User: The target is a C-type cytochrome from Acidobacteriota.

Target sequence: MLKPFFALPALVVLAFPPQQPVPATPAPATGNMANPVKPTAESQAKAKKMYGYDCAMCHGPTGDGKGDIAMKPAPKDLTDPSSLKDMSDADLFAIIKTGKGQMPGDGDRLKDDDLWNMVIYVRSLAKK

Starting binder: SEEKERIKKAVLRVFEDFKKLLKKLKAKPNAKPDDVEINERRYQSLEKFINAGMDDLDFLKAVIKLYEELAEAYAALN

Predicted structure:
Amino acid sequence: MLKPFFALPALVVLAFPPQQPVPATPAPATGNMANPVKPTAESQAKAKKMYGYDCAMCHGPTGDGKGDIAMKPAPKDLTDPSSLKDMSDADLFAIIKTGKGQMPGDGDRLKDDDLWNMVIYVRSLAKK
Amino acid sequence: SEEKERIKKAVLRVFEDFKKLLKKLKAKPNAKPDDVEINERRYQSLEKFINAGMDDLDFLKAVIKLYEELAEAYAALN
């Protein structure tokens, strides 16, 4: 295979360099920009319910990292406002969607709007 | 290592029992939708953890606790 020719498509024409995540919409707001969804009472109630179903078993019902499944290392204490202070909303979105380390992703069960609302809900677990 | 293998087998056995009991819950016409939904998502989460290799005693205890909660929901219908 001497790289004769990339068989494929490699093709992928580089065109991918942003991988089409359509930042826009769209929204562009990934990275340090604002989360593209606006929370409502309904969206946050749904996020709380899905947190209880999908997340609390490891993170604990309050986010303190003391869920029924004892991860090693234990998850960060999400009630501590310093735990996520250096992470953007886009960073949190990506972690929740695709997972990190032993934390499995949830993108196969939650739509992107639900994941963005989950970012808002998770930040609301911090005290103060 | 023999103890680790026994725990791993116990995890798989309780997980299979969870799956079977969840099927029974879903077949009950009077099952509460919220009880079905939470246990379906717990099943999916447990499957992700097992596929990622979780198999220690703390995990077994958690799987047993979740199975007991499903069993309580099922028993409340009978």

Advisor: Every structure and outcome here reflects a computed view of the interface, not a lab measurement.

User: In the first trial, does Ser45Thr make predicted binding stronger or weaker?

Advisor: Stronger, so this variant becomes the baseline, the design to beat. On the binder's second helix, serine and threonine both rest against target Met57 and hydrogen-bond to target Arg109. Threonine keeps the hydroxyl and adds a methyl group, which may fill the space more snugly. Binder Phe49 also gains contact with target Met71.

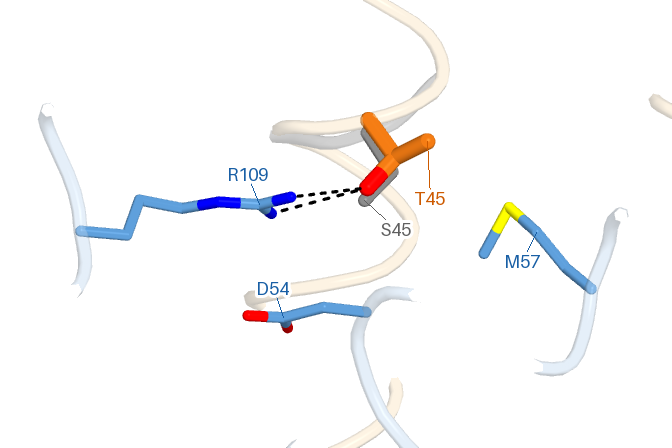
Ser45Thr is shown with the old side chain gray, the new one orange, and target Asp54, Met57 and Arg109 blue. Here and below, any dashes link polar atoms that lie close in one sampled model; the text follows the consensus of the predictions, so the two can differ.

User: Is the binder worse than the baseline after Lys48Asp?

Advisor: Yes, it is predicted to bind far worse, so Lys48 stays. This second-helix lysine lies against target Pro104, hydrogen-bonds to the backbone of target Gly105 and forms a salt bridge with target Asp108. The aspartate variant cannot be placed reliably, but a short, negative side chain would plausibly lose those links and repel Asp108.

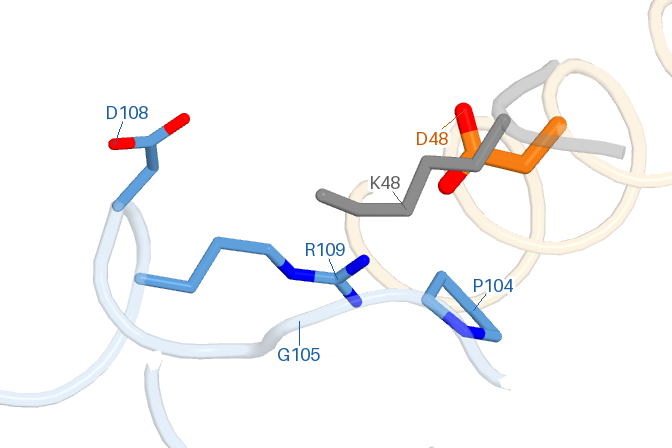
Lys48Asp is shown with target Pro104, Gly105, Asp108 and Arg109.

User: Met54Asn: good idea or bad idea for binding?

Advisor: Neither, really. Predicted binding holds steady, and the baseline keeps Met54. This binder loop residue only grazes target Ile69, Met71 and Gln102, while asparagine just brushes Gln102, so there seems little to lose.

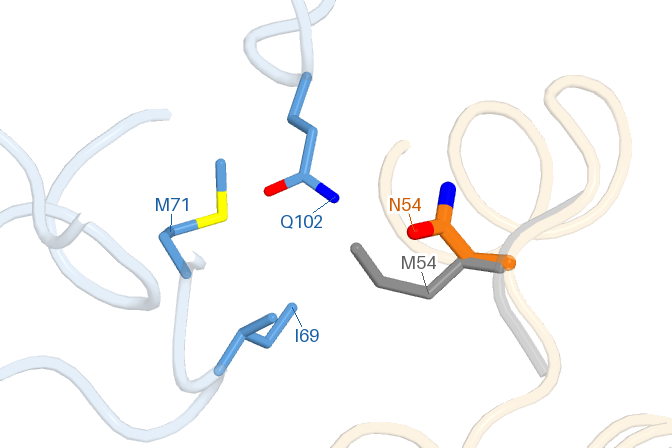
Met54Asn is shown with target Ile69, Met71 and Gln102.

User: Which word fits the Ile38Lys variant's binding, stronger or weaker?

Advisor: Stronger in the prediction, and Lys38 joins the baseline. Both side chains reach from the second helix to target Tyr53, while binder Arg41 stops packing against target Arg109. The contacts do not explain the gain, though lysine can lay its carbon chain on a ring while leaving its charge in water.

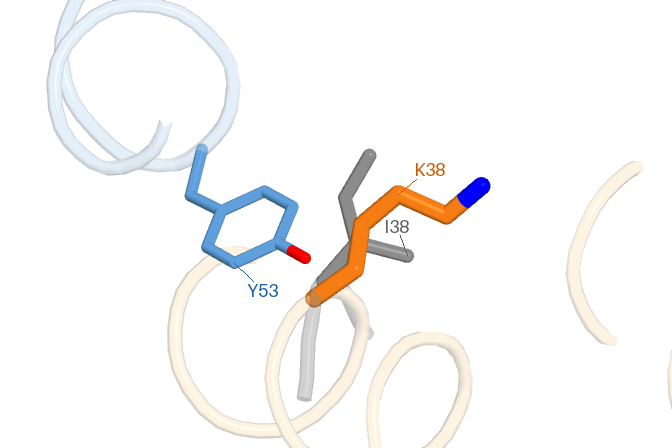
Ile38Lys is shown with target Tyr53.

User: Does Arg41Phe leave a worse binder than the baseline?

Advisor: Yes, modelled binding is far worse, and Arg41 stays. From the second helix, arginine presses against target Met50, Tyr53 and Asp54 and forms a salt bridge with Asp54. Phenylalanine keeps that packing and adds target Arg109 and Leu110, but loses the bridge and one hydrogen bond to Arg109. The extra packing apparently cannot replace those polar links, even with a new hydrogen bond from binder Thr45 to target Asp54.

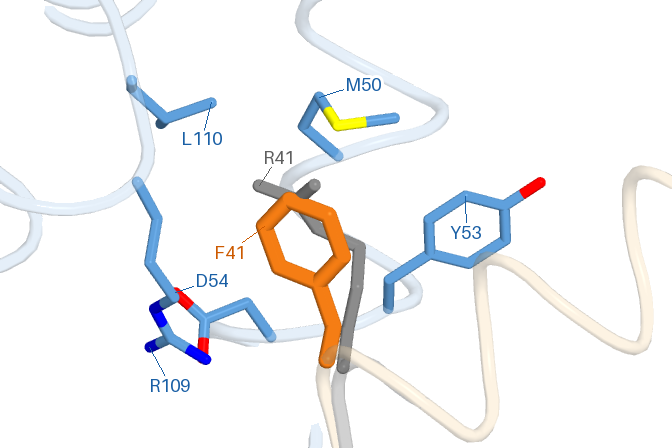
Arg41Phe is shown with target Met50, Tyr53, Asp54, Arg109 and Leu110.

User: Is Phe49Met good or bad for binding?

Advisor: Neither; expected binding is about the same, so the baseline stands. Phe49, on the second helix, meets target Cys58, Ile69, Met71 and Pro104. Methionine keeps only Ile69 and Met71, and binder Arg41 loses its packing against target Asp54. This suggests that a flexible hydrophobic side chain can stand in for the ring.

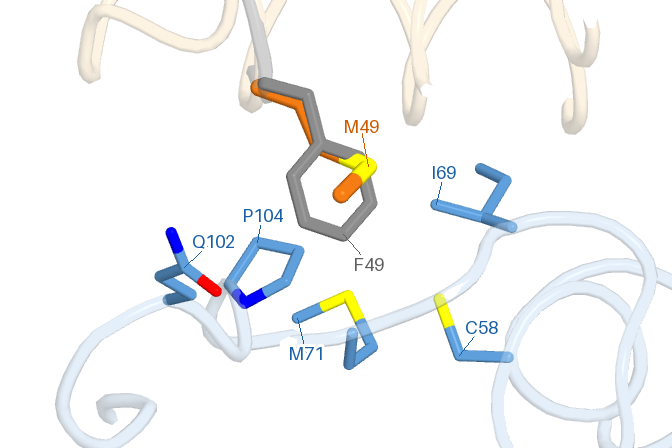
Phe49Met is shown with target Cys58, Ile69, Met71 and Pro104.

User: Stronger or weaker binding with Arg41Met?

Advisor: Far weaker, by prediction, so the replacement is dropped. Methionine preserves the packing against target Met50, Tyr53 and Asp54, and binder Thr45 again gains a hydrogen bond to Asp54. It mimics arginine's long stem without the charged tip, which points to the lost salt bridge as a likely cause.

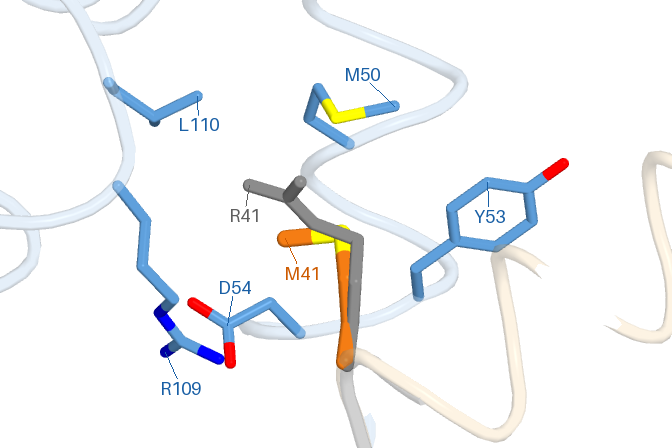
Arg41Met is shown with target Met50, Tyr53, Asp54 and Arg109.

User: Does the Leu66Phe variant bind worse than the baseline?

Advisor: No, it is predicted to bind better, and Phe66 is carried forward. Leucine, on the binder's third helix, hardly reaches target Met57 and Asp68, whereas the larger ring settles against both and against target Ile69, probably filling a gap. Binder Arg42 loses contact with target Met57, and binder Glu69 no longer sits near target Asp68, which may ease repulsion.

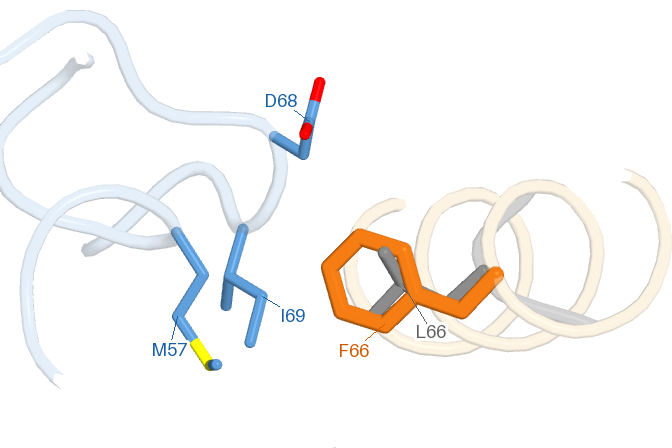
Leu66Phe is shown with target Met57, Asp68 and Ile69.

User: Arg41Asn: good idea or bad idea?

Advisor: Bad idea; predicted binding drops sharply, and Arg41 remains. Asparagine still touches target Tyr53 and Asp54 but loses target Met50, and it offers Asp54 a hydrogen bond in place of the salt bridge. Polarity alone seems a poor substitute for arginine's reach and charge.

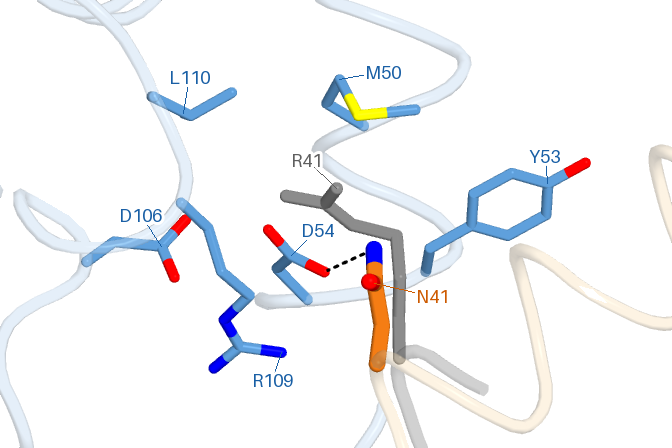
Arg41Asn is shown with target Met50, Tyr53, Asp54 and Arg109.

User: With Thr45Ser and Asp58Ile together, is binding stronger or weaker?

Advisor: Neither; it is computed to be about equal, and neither replacement is kept. Serine retains threonine's contacts with target Met57 and Arg109. On the third helix, isoleucine touches target Ala70 as aspartate does, but gives up a salt bridge with target Lys72.

Nearby, target Ile69 loses binder Ala62 and Phe66 but gains binder Met54, while binder Arg41 and Phe49 pick up packing against target Arg109 and Met57, respectively. Gains and losses may cancel, but this trial cannot separate them.

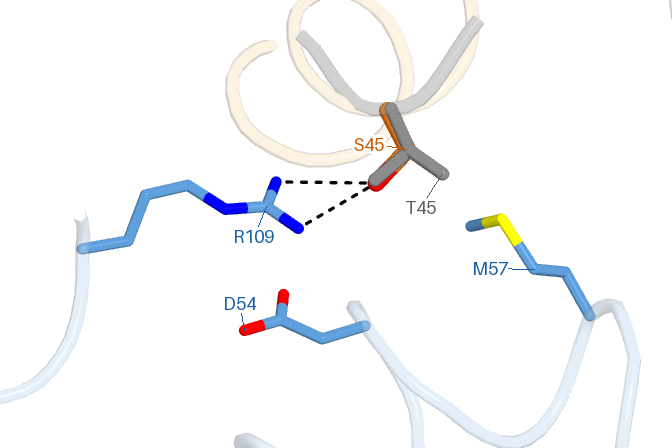
Thr45Ser is shown with target Asp54, Met57 and Arg109.

User: Is the binder worse than the baseline after Asp34Leu?

Advisor: Yes, it is expected to bind worse, so Asp34 stays. This second-helix aspartate forms a salt bridge with target Lys49, while leucine merely skims target Tyr53. The likely cost is giving up a charge pair for almost no hydrophobic contact, although binder Arg41 does gain packing against target Arg109.

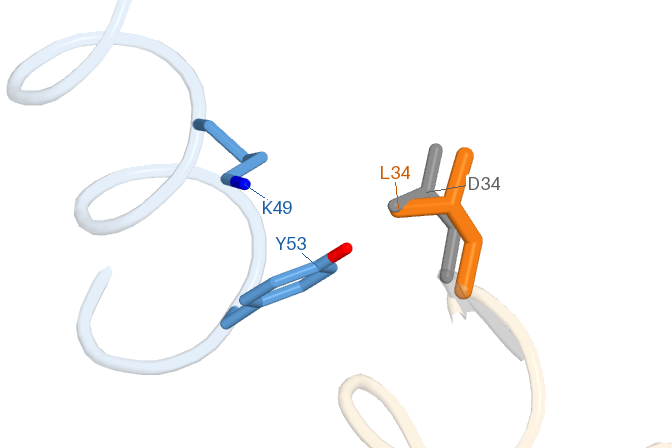
Asp34Leu is shown with target Lys49 and Tyr53.

User: Lys38Tyr with Phe59Asp: good or bad for binding?

Advisor: Bad; modelled binding falls, and both are set aside. Tyrosine leans on target Tyr53 as lysine does, and binder Arg42 regains target Met57. On the third helix, Phe59 covers target Ile69, whereas aspartate finds no lasting partner. Losing that hydrophobic contact is a plausible cause, but neither replacement is tested alone.

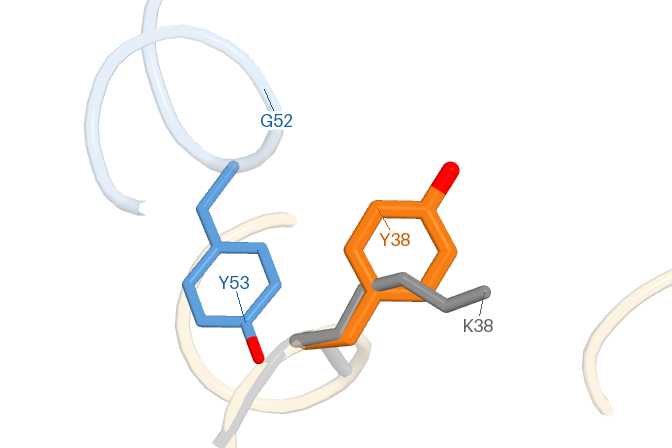
Lys38Tyr is shown with target Gly52 and Tyr53.

User: Pick the word for the Ala62Gln variant's binding: stronger or weaker?

Advisor: Weaker, by a large predicted margin, so Ala62 is retained. This third-helix alanine sits against target Ile69. Glutamine touches both Ile69 and target Asp68, but binder Phe49 loses target Ile69 and Met71, and binder Asp58 loses target Ala70. The longer side chain may wedge this target loop away from its other partners.

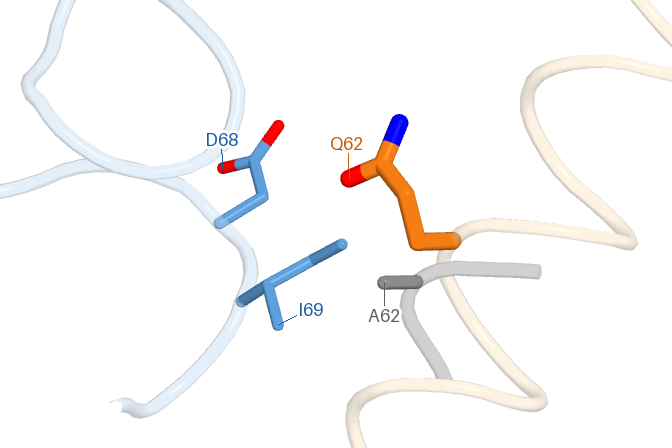
Ala62Gln is shown with target Asp68 and Ile69.

User: Do Phe49Leu and Ala52Met together make a worse binder than the baseline?

Advisor: No, predicted binding improves, and both enter the baseline. Leucine keeps target Pro104 but lets go of target Cys58, Ile69 and Met71. A turn along the second helix, methionine reaches target Gln102 and Pro104, where alanine has no stable contact. Binder Asp56 also gains a salt bridge with target Lys72. The rearranged packing or the new charge pair could help, and neither replacement can take sole credit.

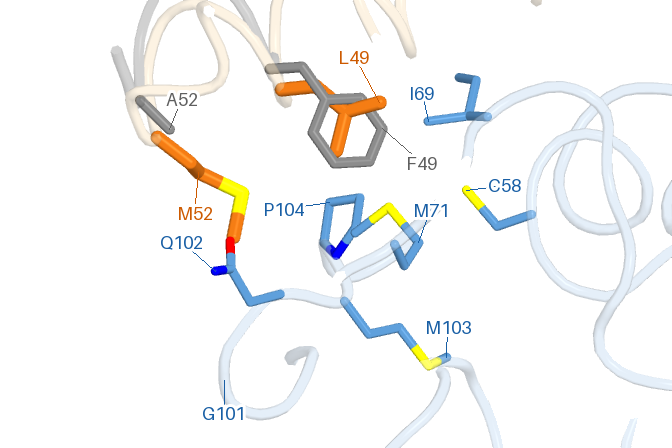
Phe49Leu and Ala52Met are shown with target Cys58, Ile69, Met71, Gln102 and Pro104.

User: Is Met52Asp a good idea or a bad one?

Advisor: Neither, really. Computed binding holds steady, and Met52 stays. Aspartate gives up methionine's contacts with target Gln102 and Pro104 and makes no steady ones of its own. That packing therefore seems dispensable, so it may not be what drives the preceding trial's gain.

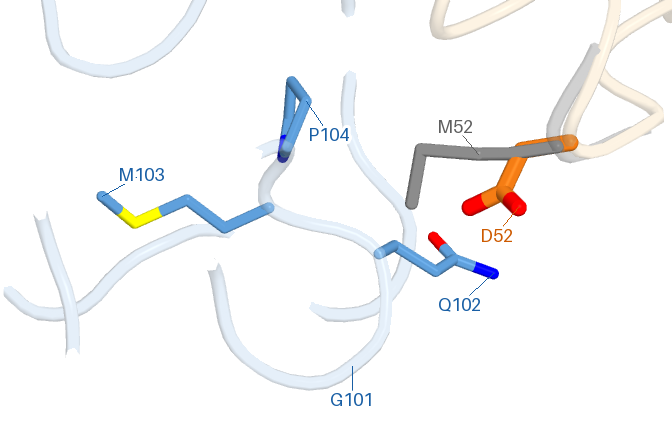
Met52Asp is shown with target Gly101, Gln102, Met103 and Pro104.

User: Does Arg41Tyr give stronger or weaker binding?

Advisor: Far weaker in the prediction, leaving the baseline unchanged. Tyrosine keeps the packing against target Met50, Tyr53 and Asp54 and adds target Arg109, but cannot form the salt bridge. Binder Asp34 and Thr45 gain hydrogen bonds to target Tyr53 and Asp54, respectively, and binder Leu49 reaches target Ile69. As with phenylalanine, methionine and asparagine, the missing positive charge beside Asp54 is the likeliest explanation.

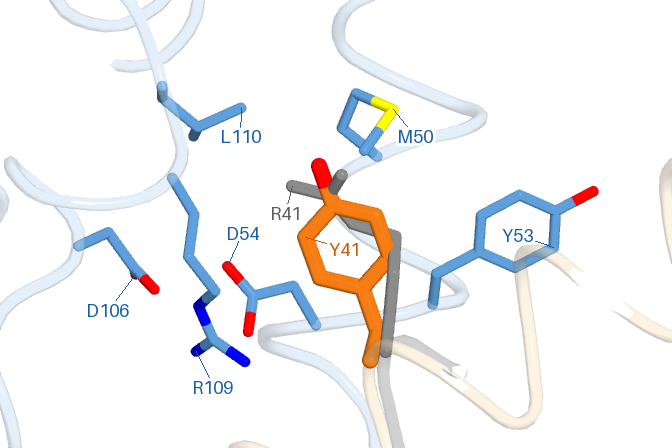
Arg41Tyr is shown with target Met50, Tyr53, Asp54 and Arg109.

User: Which design comes out best overall?

Advisor: The one carrying Ile38Lys, Ser45Thr, Phe49Leu, Ala52Met and Leu66Phe. It is predicted to bind far better than the start, and its interface is modelled with confidence.

Its sequence: SEEKERIKKAVLRVFEDFKKLLKKLKAKPNAKPDDVEKNERRYQTLEKLINMGMDDLDFLKAVIKFYEELAEAYAALN

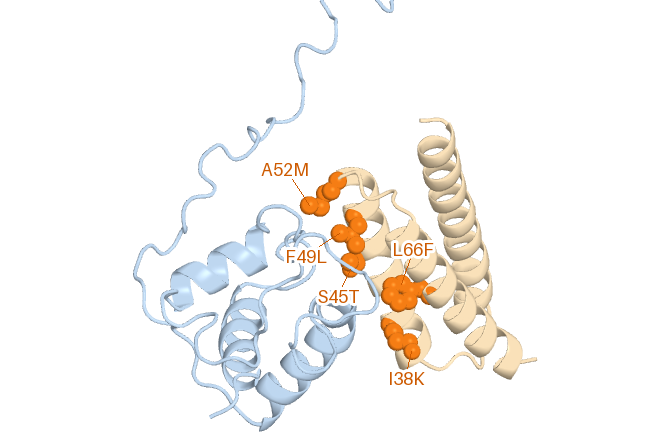
The whole final complex is shown with the target pale blue, the binder pale orange and the side chains that differ from the start as orange spheres.

User: What does this target want from a binder?

Advisor: Along the binder's second helix, the predictions favor complementary charges: Arg41 for target Asp54, Lys48 for target Asp108 and Asp34 for target Lys49. The case for Arg41 is the firmest, since aromatic, aliphatic and polar replacements all fare far worse. They also prefer lysine over isoleucine at binder position 38, beside target Tyr53, and threonine at 45, between target Met57 and Arg109, though serine holds level when paired with Asp58Ile.

On the third helix, they favor hydrophobic side chains fitted around target Ile69: a large ring at 66, a small alanine at 62 and probably phenylalanine at 59. Binder position 49 accepts several hydrophobic residues, with leucine alongside Met52 faring best, while 52 and 54 tolerate the polar replacements tried.

The predictions argue against removing the charge at binder position 34 or 41, reversing it at 48, or crowding 62, even when a replacement adds contacts of its own.